The binder covered a surface formed mainly by the β-strands of a thioesterase domain-containing protein, together with an adjoining loop and a small helical patch.

Target sequence: MIHLRKEVTPEYLNGLGKEFLPELLNVEIVSLEEGRLTGSMEISHFHMAPNGYLHAASIIALADTCCGYGTAAHLPEGALGFTTIELKSNHLSTQRDGKILCVSTAQHIGRTTQVWDAIVTSAETGKKIAMFRCTQMILWPKN

The starting design was an 83-residue minibinder: GNHAISFHFHYGFGDDPEEQLAFLKQMLDYLEEDLEDLENGDHGEEDEEFRQEMIEHFKRLIAQIKEYIAEVEAEIAAEAAQQ

The two are predicted to dock like this:
């Protein structure tokens, strides 16, 4: 059975994102437990699409980071890492300011693949903003 | 200091469709392995609806990857015919 790695903490994950896209987009990992991760994103002007609402890619960046970090935290021993096979996002509503939250949950943790779902909500109202699924290929050393 | 190793990476295949094909076939093999495990049902199967949903998810992905593999194989064949 593949479990949460002891050395992986929210602080460790936030360190991974420094100088990369998660930092640029204000993604912060808040909590991590077996099969579940919570992150947040403080909304600023540069998260917006030209129509004045959150760019879908900003929402996807939060969800993808929370799923990917979930996979990283639950990598089987000996694995080199992972890569994304597919992601899918269903956009249900939007928000112009404040903070959005993402909870990612493991749906399948296997030796060669993992599937993570995420739900993005308003921190202020709890309204659902997006539903997301990410399917990961686990990378192993060559034989 | 301590540096995190990226657990996400992108292949830069450039214009080498043979390397792309090999990667896609490995991806297909991994998806089929996990589908077989799901279909054998040896995971504490308390939620049959959940297990079936995951089987359908993997089947859909496998079909999509097979289609893309066929596209890459056709591209390779077309390039070979022009040489």
């Amino acid at each position: 059975m593949i479990h949460l790695r002891k050395e992986v903490t929210p602080e460790y994950l936030n360190g991974l994102g420094k100088e990369f896209l998660p930092e640029l987009l204000n993604v912060e990992i808040v909590s991590l437990e077996e099969g579940r991760l919570t992150g947040s994103m403080e909304i600023s002007h540069f998260h917006m699409a030209p129509n004045g609402y959150l760019h879908a890619a900003s929402i996807i960046a939060l969800a993808d980071t929370c799923c990917g970090y979930g996979t990283a935290a639950h990598l089987p021993e000996g694995a080199l890492g992972f890569t994304t096979i597919e992601l899918k996002s269903n956009h249900l509503s939007t928000q112009r300011d404040g903070k959005i939250l993402c909870v990612s949950t493991a749906q399948h943790i296997g030796r060669t693949t993992q599937v993570w779902d995420a739900i993005v909500t308003s921190a202020e109202t709890g309204k659902k903003i997006a539903m997301f699924r990410c399917t990961q290929m686990i990378l192993w050393p060559k034989n | 200091g301590n540096h995190a190793i990226s657990f996400h990476f992108h292949y830069g295949f450039g214009d080498d469709p043979e390397e792309q094909l090999a990667f896609l076939k490995q991806m297909l093999d991994y998806l089929e392995e996990d589908l077989e495990d799901l279909e054998n049902g040896d995971h504490g199967e308390e939620d049959e609806e959940f297990r079936q949903e995951m089987i359908e998810h993997f089947k859909r992905l496998i079909a999509q990857i097979k289609e893309y593999i066929a596209e890459v194989e056709a591209e390779i064949a077309a390039e070979a015919a022009q040489q």

Its first helix lay against the target's Ile85, Met137 and the stretch from His108 to Thr113, while its second reached Glu86, Gln107, Val115, Arg133 and Thr135. All structures and binding effects here were computed and would need testing by experiment.

The first trial changed leucine 61 to serine, and the predicted grip on the target loosened greatly. In the binder's second helix, Leu61 had packed against the target's Glu86 and Thr135. With serine, no reliable bound arrangement emerged, suggesting that a small polar side chain could not replace that nonpolar bulk.

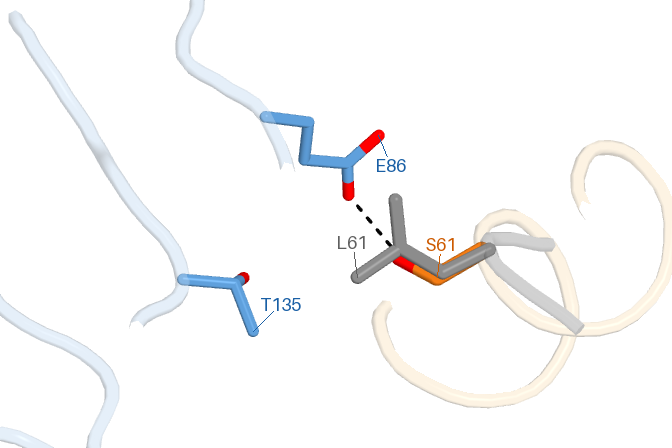
Leucine 61 to serine near the target's Glu86 and Thr135, with the old side chain gray, the new one orange and target residues blue. Throughout, dashed lines are the polar contacts of just the one model drawn; a bond that most other predictions lack is treated as absent in the text.

The second trial changed leucine 38 to isoleucine. This form was predicted to grip more tightly and became the best design so far. Leu38, in the first helix, had made no lasting contact, whereas isoleucine packed against the target's His108. Branching closer to the backbone probably placed nonpolar surface within reach of the ring.

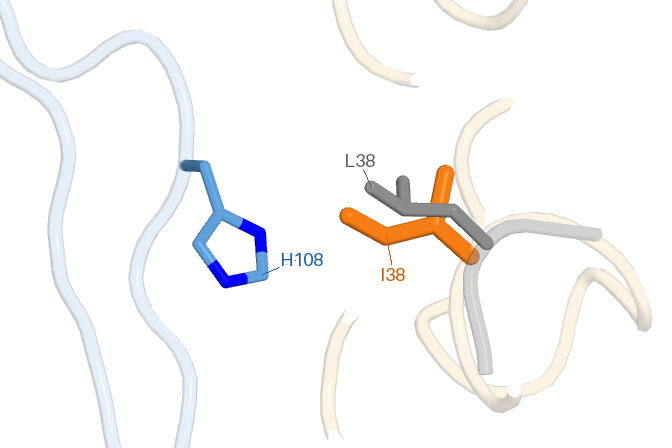
Leucine 38 to isoleucine beside the target's His108.

The third trial combined tyrosine 11 to leucine, glutamate 53 to arginine, arginine 60 to lysine and leucine 61 to serine. Carrying these, the binder was predicted to be far weaker, and it could not be placed with confidence. Its Glu53 and Arg60 had formed salt bridges with the target's Arg133 and Glu86, respectively. Reversing the charge at 53 could have caused repulsion, although Ser61 alone had already been enough to upset the model.

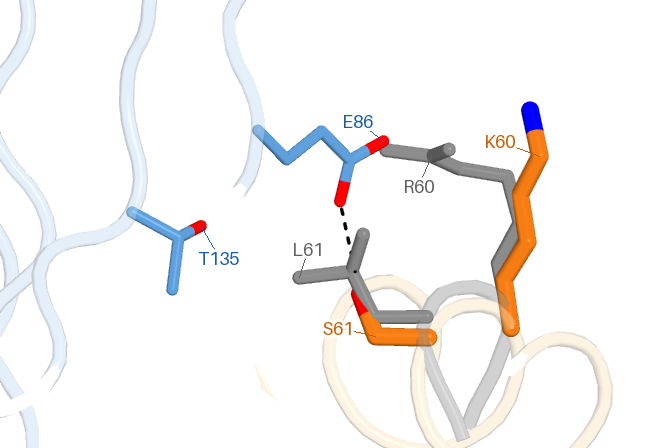
Leucine 61 to serine and arginine 60 to lysine near the target's Glu86 and Thr135.

The fourth trial, phenylalanine 50 to histidine, was predicted to benefit binding and was carried forward. Both rings, projecting from the second helix, packed against the target's Gln107, but histidine also hydrogen-bonded to its backbone. That bond plausibly outweighed a lost contact between the binder's Ile5 and the target's Val8.

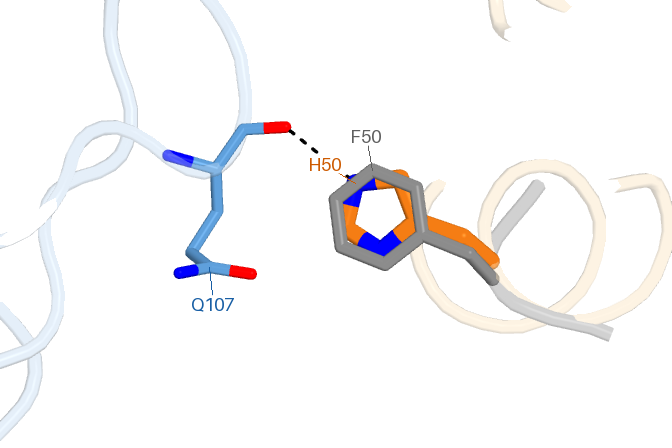
Phenylalanine 50 to histidine beside the target's Gln107.

The fifth trial changed serine 6 to alanine, tyrosine 11 to phenylalanine, tyrosine 30 to leucine and glutamate 45 to aspartate. This variant was computed to bind far more weakly than the best design so far. In the first helix, Leu30 retained the tyrosine's contacts with the target's Thr112 and Met137 but lost Trp140. The loop mutations only gained or lost glancing contacts. These modest differences did not explain so large a decline.

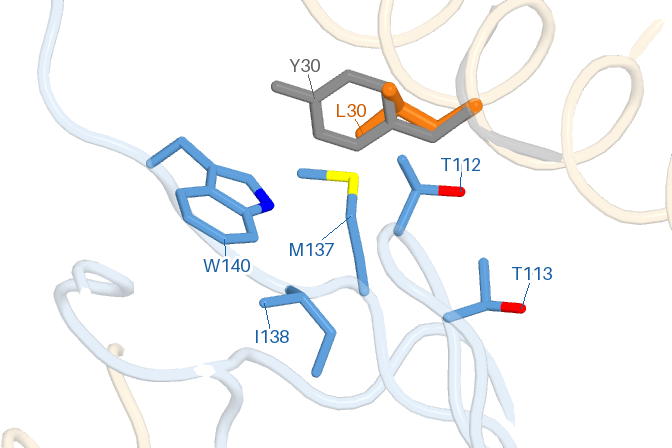
Tyrosine 30 to leucine among the target's Thr112, Met137 and Trp140.

The sixth trial changed isoleucine 5 to leucine, leaving the modelled interface about as stable as before. The binder shifted on the target, but neither side chain made steady contact from this loop near the amino terminus. Isoleucine was retained.

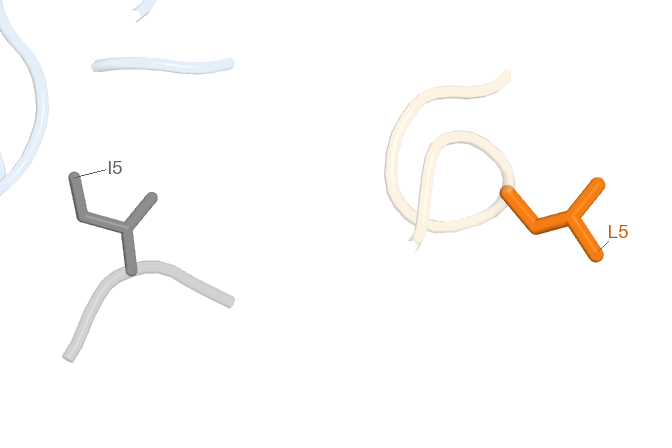
Isoleucine 5 to leucine, with the old binder overlaid on the new pose and no target residue close enough to show.

The seventh trial combined phenylalanine 9 to proline, aspartate 34 to glutamate, glutamate 45 to tyrosine and phenylalanine 58 to histidine. The predicted grip tightened, and all four mutations entered the best design so far. In the first helix, Asp34 had hydrogen-bonded to the target's His108, Thr112 and Thr113. The longer glutamate kept the bonds to His108 and Thr112, packed against Gly110 and engaged the backbone from Arg111 through Thr113, whose amide groups suit a carboxylate.

Nearby, the binder's loop residue Tyr45 hydrogen-bonded to the target's His108, which glutamate had only brushed. His58, in the second helix, still packed on His108 but traded packing on Thr113 and Val115 for a hydrogen bond to Thr113. Pro9 grazed the target's Phe82 and Leu139. The binder also shifted, and its His57 lost contact with the target's Arg133. The richer polar network was a plausible cause of the gain, but no single mutation could be credited.

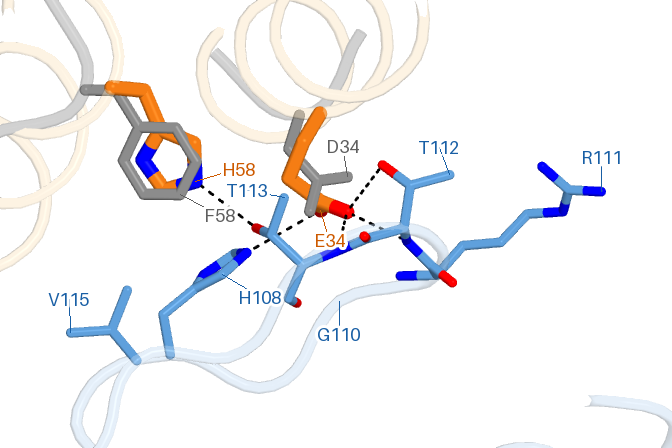
Aspartate 34 to glutamate and phenylalanine 58 to histidine beside the target's His108, Gly110 through Thr113, and Val115.

The eighth trial changed isoleucine 38 to asparagine, and this form was predicted to grip less tightly. Packing against the target's His108 dwindled to a light touch. Since leucine had also fared less well than isoleucine, the position appeared to need both nonpolar character and a particular shape.

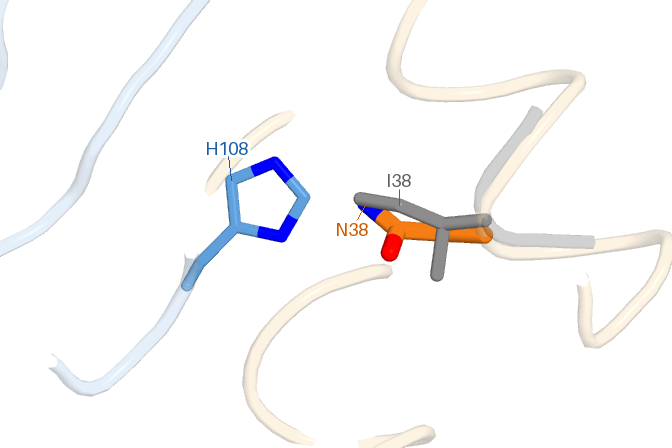
Isoleucine 38 to asparagine beside the target's His108.

The ninth trial changed glutamate 39 to arginine. Carrying it, the binder was expected to bind much like the best design so far, which stood. Neither residue reached the target from this first-helix position, which probably explained why a charge reversal was tolerated.

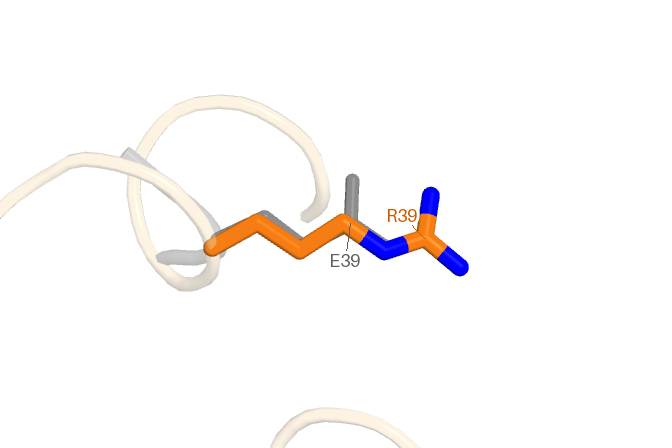
Glutamate 39 to arginine, with no target residue close enough to show.

The tenth trial, tyrosine 30 to serine, was predicted to be roughly neutral and was not adopted. Serine gave up packing on the target's Thr112 and Trp140 but kept Met137 and the backbone hydrogen bond to Thr112, which needs no particular side chain. The large ring was apparently dispensable, making Leu30 a doubtful explanation for the fifth trial.

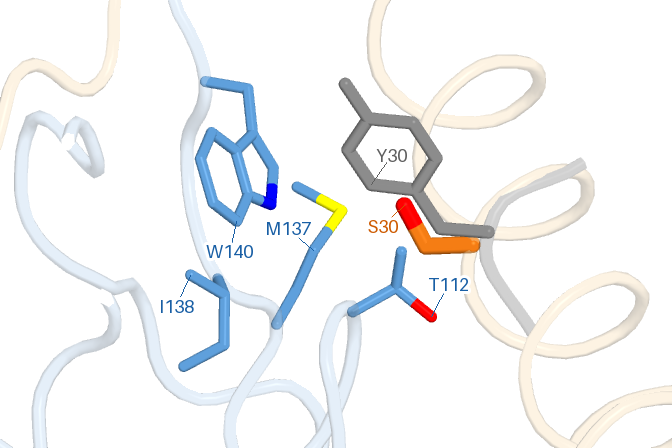
Tyrosine 30 to serine near the target's Thr112, Met137 and Trp140.

The eleventh trial again changed isoleucine 5 to leucine, and the variant's computed binding was essentially unchanged. Ile5 by now packed on the target's Tyr12, and leucine touched both Tyr12 and Val8. The added contact brought no evident benefit, so isoleucine stayed.

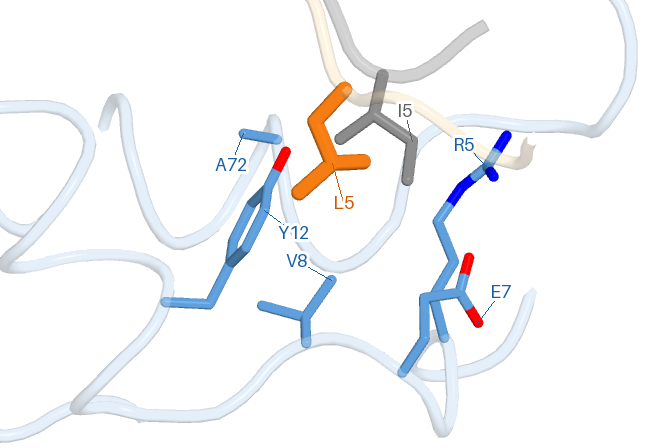
Isoleucine 5 to leucine near the target's Val8, Tyr12 and Ala72.

The twelfth trial combined glutamine 26 to methionine, methionine 54 to threonine, arginine 60 to threonine and leucine 61 to valine. The modelled interface became far less stable. Met26 only skimmed the target's Met137, where glutamine had packed. Along the second helix, Thr54 kept the target's His108 but lost Gln107 and Val115, Thr60 lost the salt bridge to Glu86, and Val61 no longer reached Thr135. Shorter side chains, which also favor helices less, probably weakened this face collectively, despite added contacts from the binder's His57.

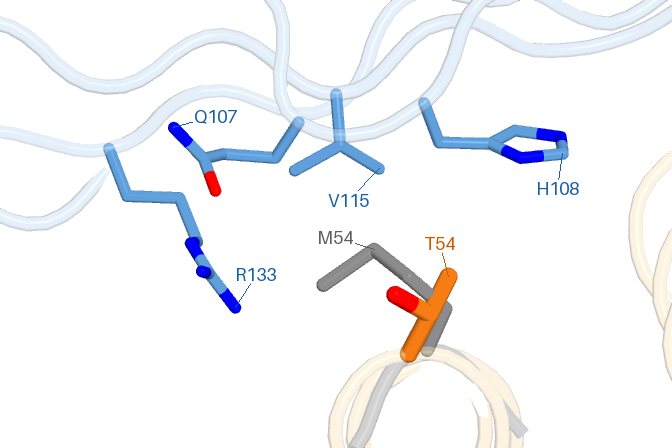
Methionine 54 to threonine near the target's Gln107, His108, Val115 and Arg133.

The thirteenth trial changed phenylalanine 23 to valine, tyrosine 30 to asparagine, glutamate 34 to histidine and histidine 50 to asparagine. The predicted grip loosened sharply, and no dependable model of the complex remained. The mutations removed the ring packed on the target's Met137 from position 23, the carboxylate bonded to its loop and the histidine at its Gln107. Any of these losses could have contributed.

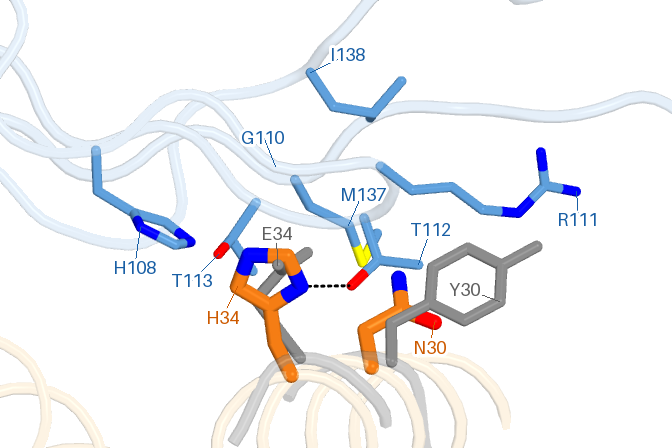
Glutamate 34 to histidine and tyrosine 30 to asparagine near the target's His108, Gly110 through Thr113, and Met137.

The fourteenth trial combined phenylalanine 7 to tyrosine, glutamate 34 to threonine, tyrosine 45 to serine and glutamate 53 to aspartate. This form was predicted to grip far less tightly. Thr34 hydrogen-bonded to the target's Thr112 and Thr113 but lost the bonds to His108 and the loop backbone. The binder's Ser45, His43 and His58 all lacked the former contacts with His108. Tyr7 merely brushed the target's Phe82, while Asp53 preserved the salt bridge to Arg133. Erosion of the network around His108 was a plausible cause, though it was not isolated.

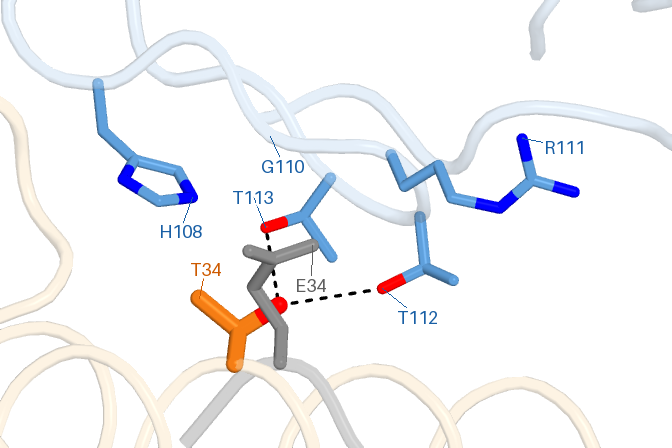
Glutamate 34 to threonine beside the target's His108 and Gly110 through Thr113.

The fifteenth trial changed alanine 4 to serine. With this mutation, the binder was expected to bind about as well as the best design so far, which was retained. Neither loop residue contacted the target steadily, so the added hydroxyl had no lasting partner there.

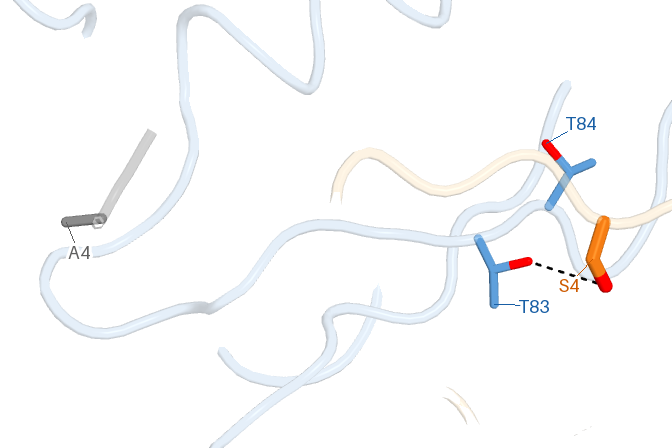
Alanine 4 to serine near the target's Thr83 and Thr84, with the old binder overlaid on the new pose.

The sixteenth trial, serine 6 to histidine, was predicted to be about neutral and was set aside. Serine's faint contacts with the target's Leu80 and Gly81 disappeared, and neighboring binder residues lost some packing, suggesting that this loop contributed little.

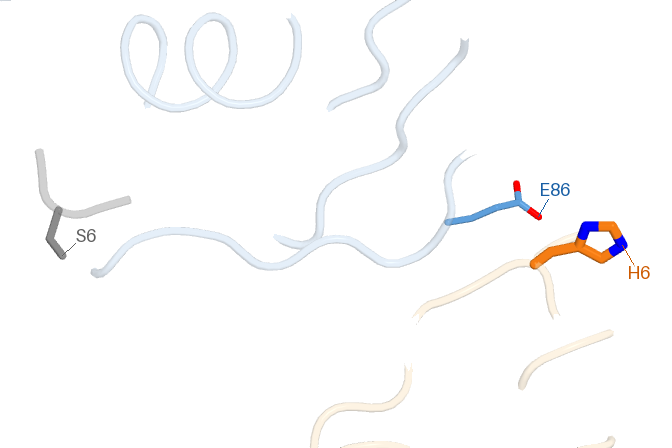
Serine 6 to histidine near the target's Glu86, with the old binder overlaid on the new pose.

The seventeenth trial changed phenylalanine 7 to leucine, and the variant showed no clear difference in computed binding. Phe7 had packed against the target's Leu16, Ala72 and Phe82, whereas leucine made no steady contact and the binder shifted. Phenylalanine stayed, but this hydrophobic contact was apparently not essential.

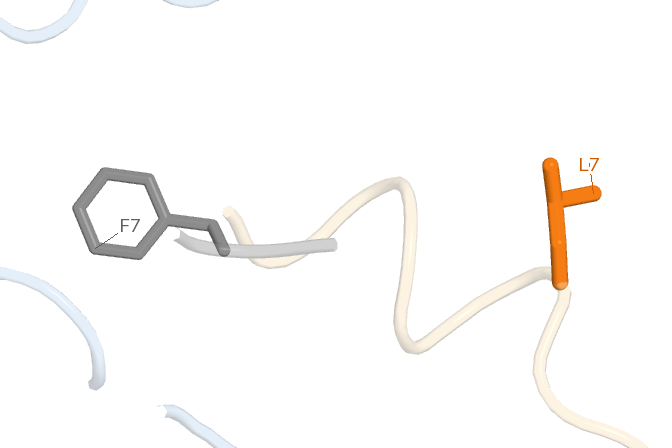
Phenylalanine 7 to leucine, with the old binder overlaid on the new pose and no target residue close enough to show.

The best design overall came from the seventh trial and carried Pro9, Glu34, Ile38, Tyr45, His50 and His58. It had a confidently modelled interface and was predicted to bind far better than the starting design.

Final sequence: GNHAISFHPHYGFGDDPEEQLAFLKQMLDYLEEELEDIENGDHGYEDEEHRQEMIEHHKRLIAQIKEYIAEVEAEIAAEAAQQ

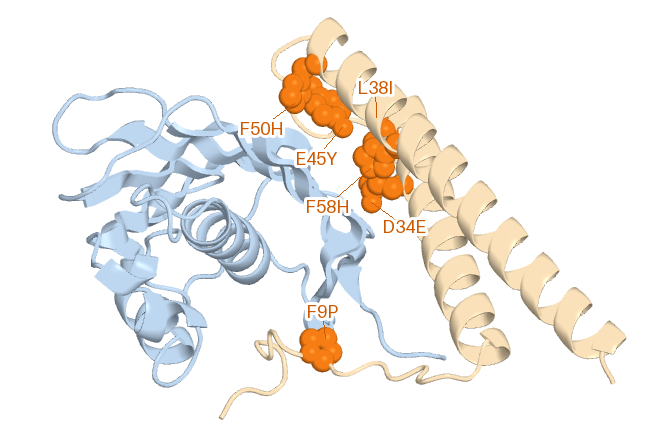
The final complex, with the target pale blue, the binder pale orange and side chains that differ from the start shown as orange spheres.

The predictions favored a binder that surrounded the target's His108 and the adjoining loop. Single mutations supported isoleucine at binder position 38 for packing on His108, histidine at 50 for bonding to the Gln107 backbone, and leucine at 61 for covering Glu86 and Thr135. Glutamate at 34, tyrosine at 45 and histidine at 58 were favored as a group, supplying hydrogen bonds from His108 through Thr113. Combined mutations suggested, less firmly, keeping nonpolar bulk at binder positions 23 and 54, an acid at 53 opposite the target's Arg133, and arginine at 60 opposite its Glu86.

Binder positions 4 through 7, 30 and 39 tolerated the single mutations tried. The changes to avoid, according to the predictions, were small polar residues at 38 or 61 and combinations that shortened the second helix's contact side chains or stripped hydrogen bonds from the target's His108 and its loop.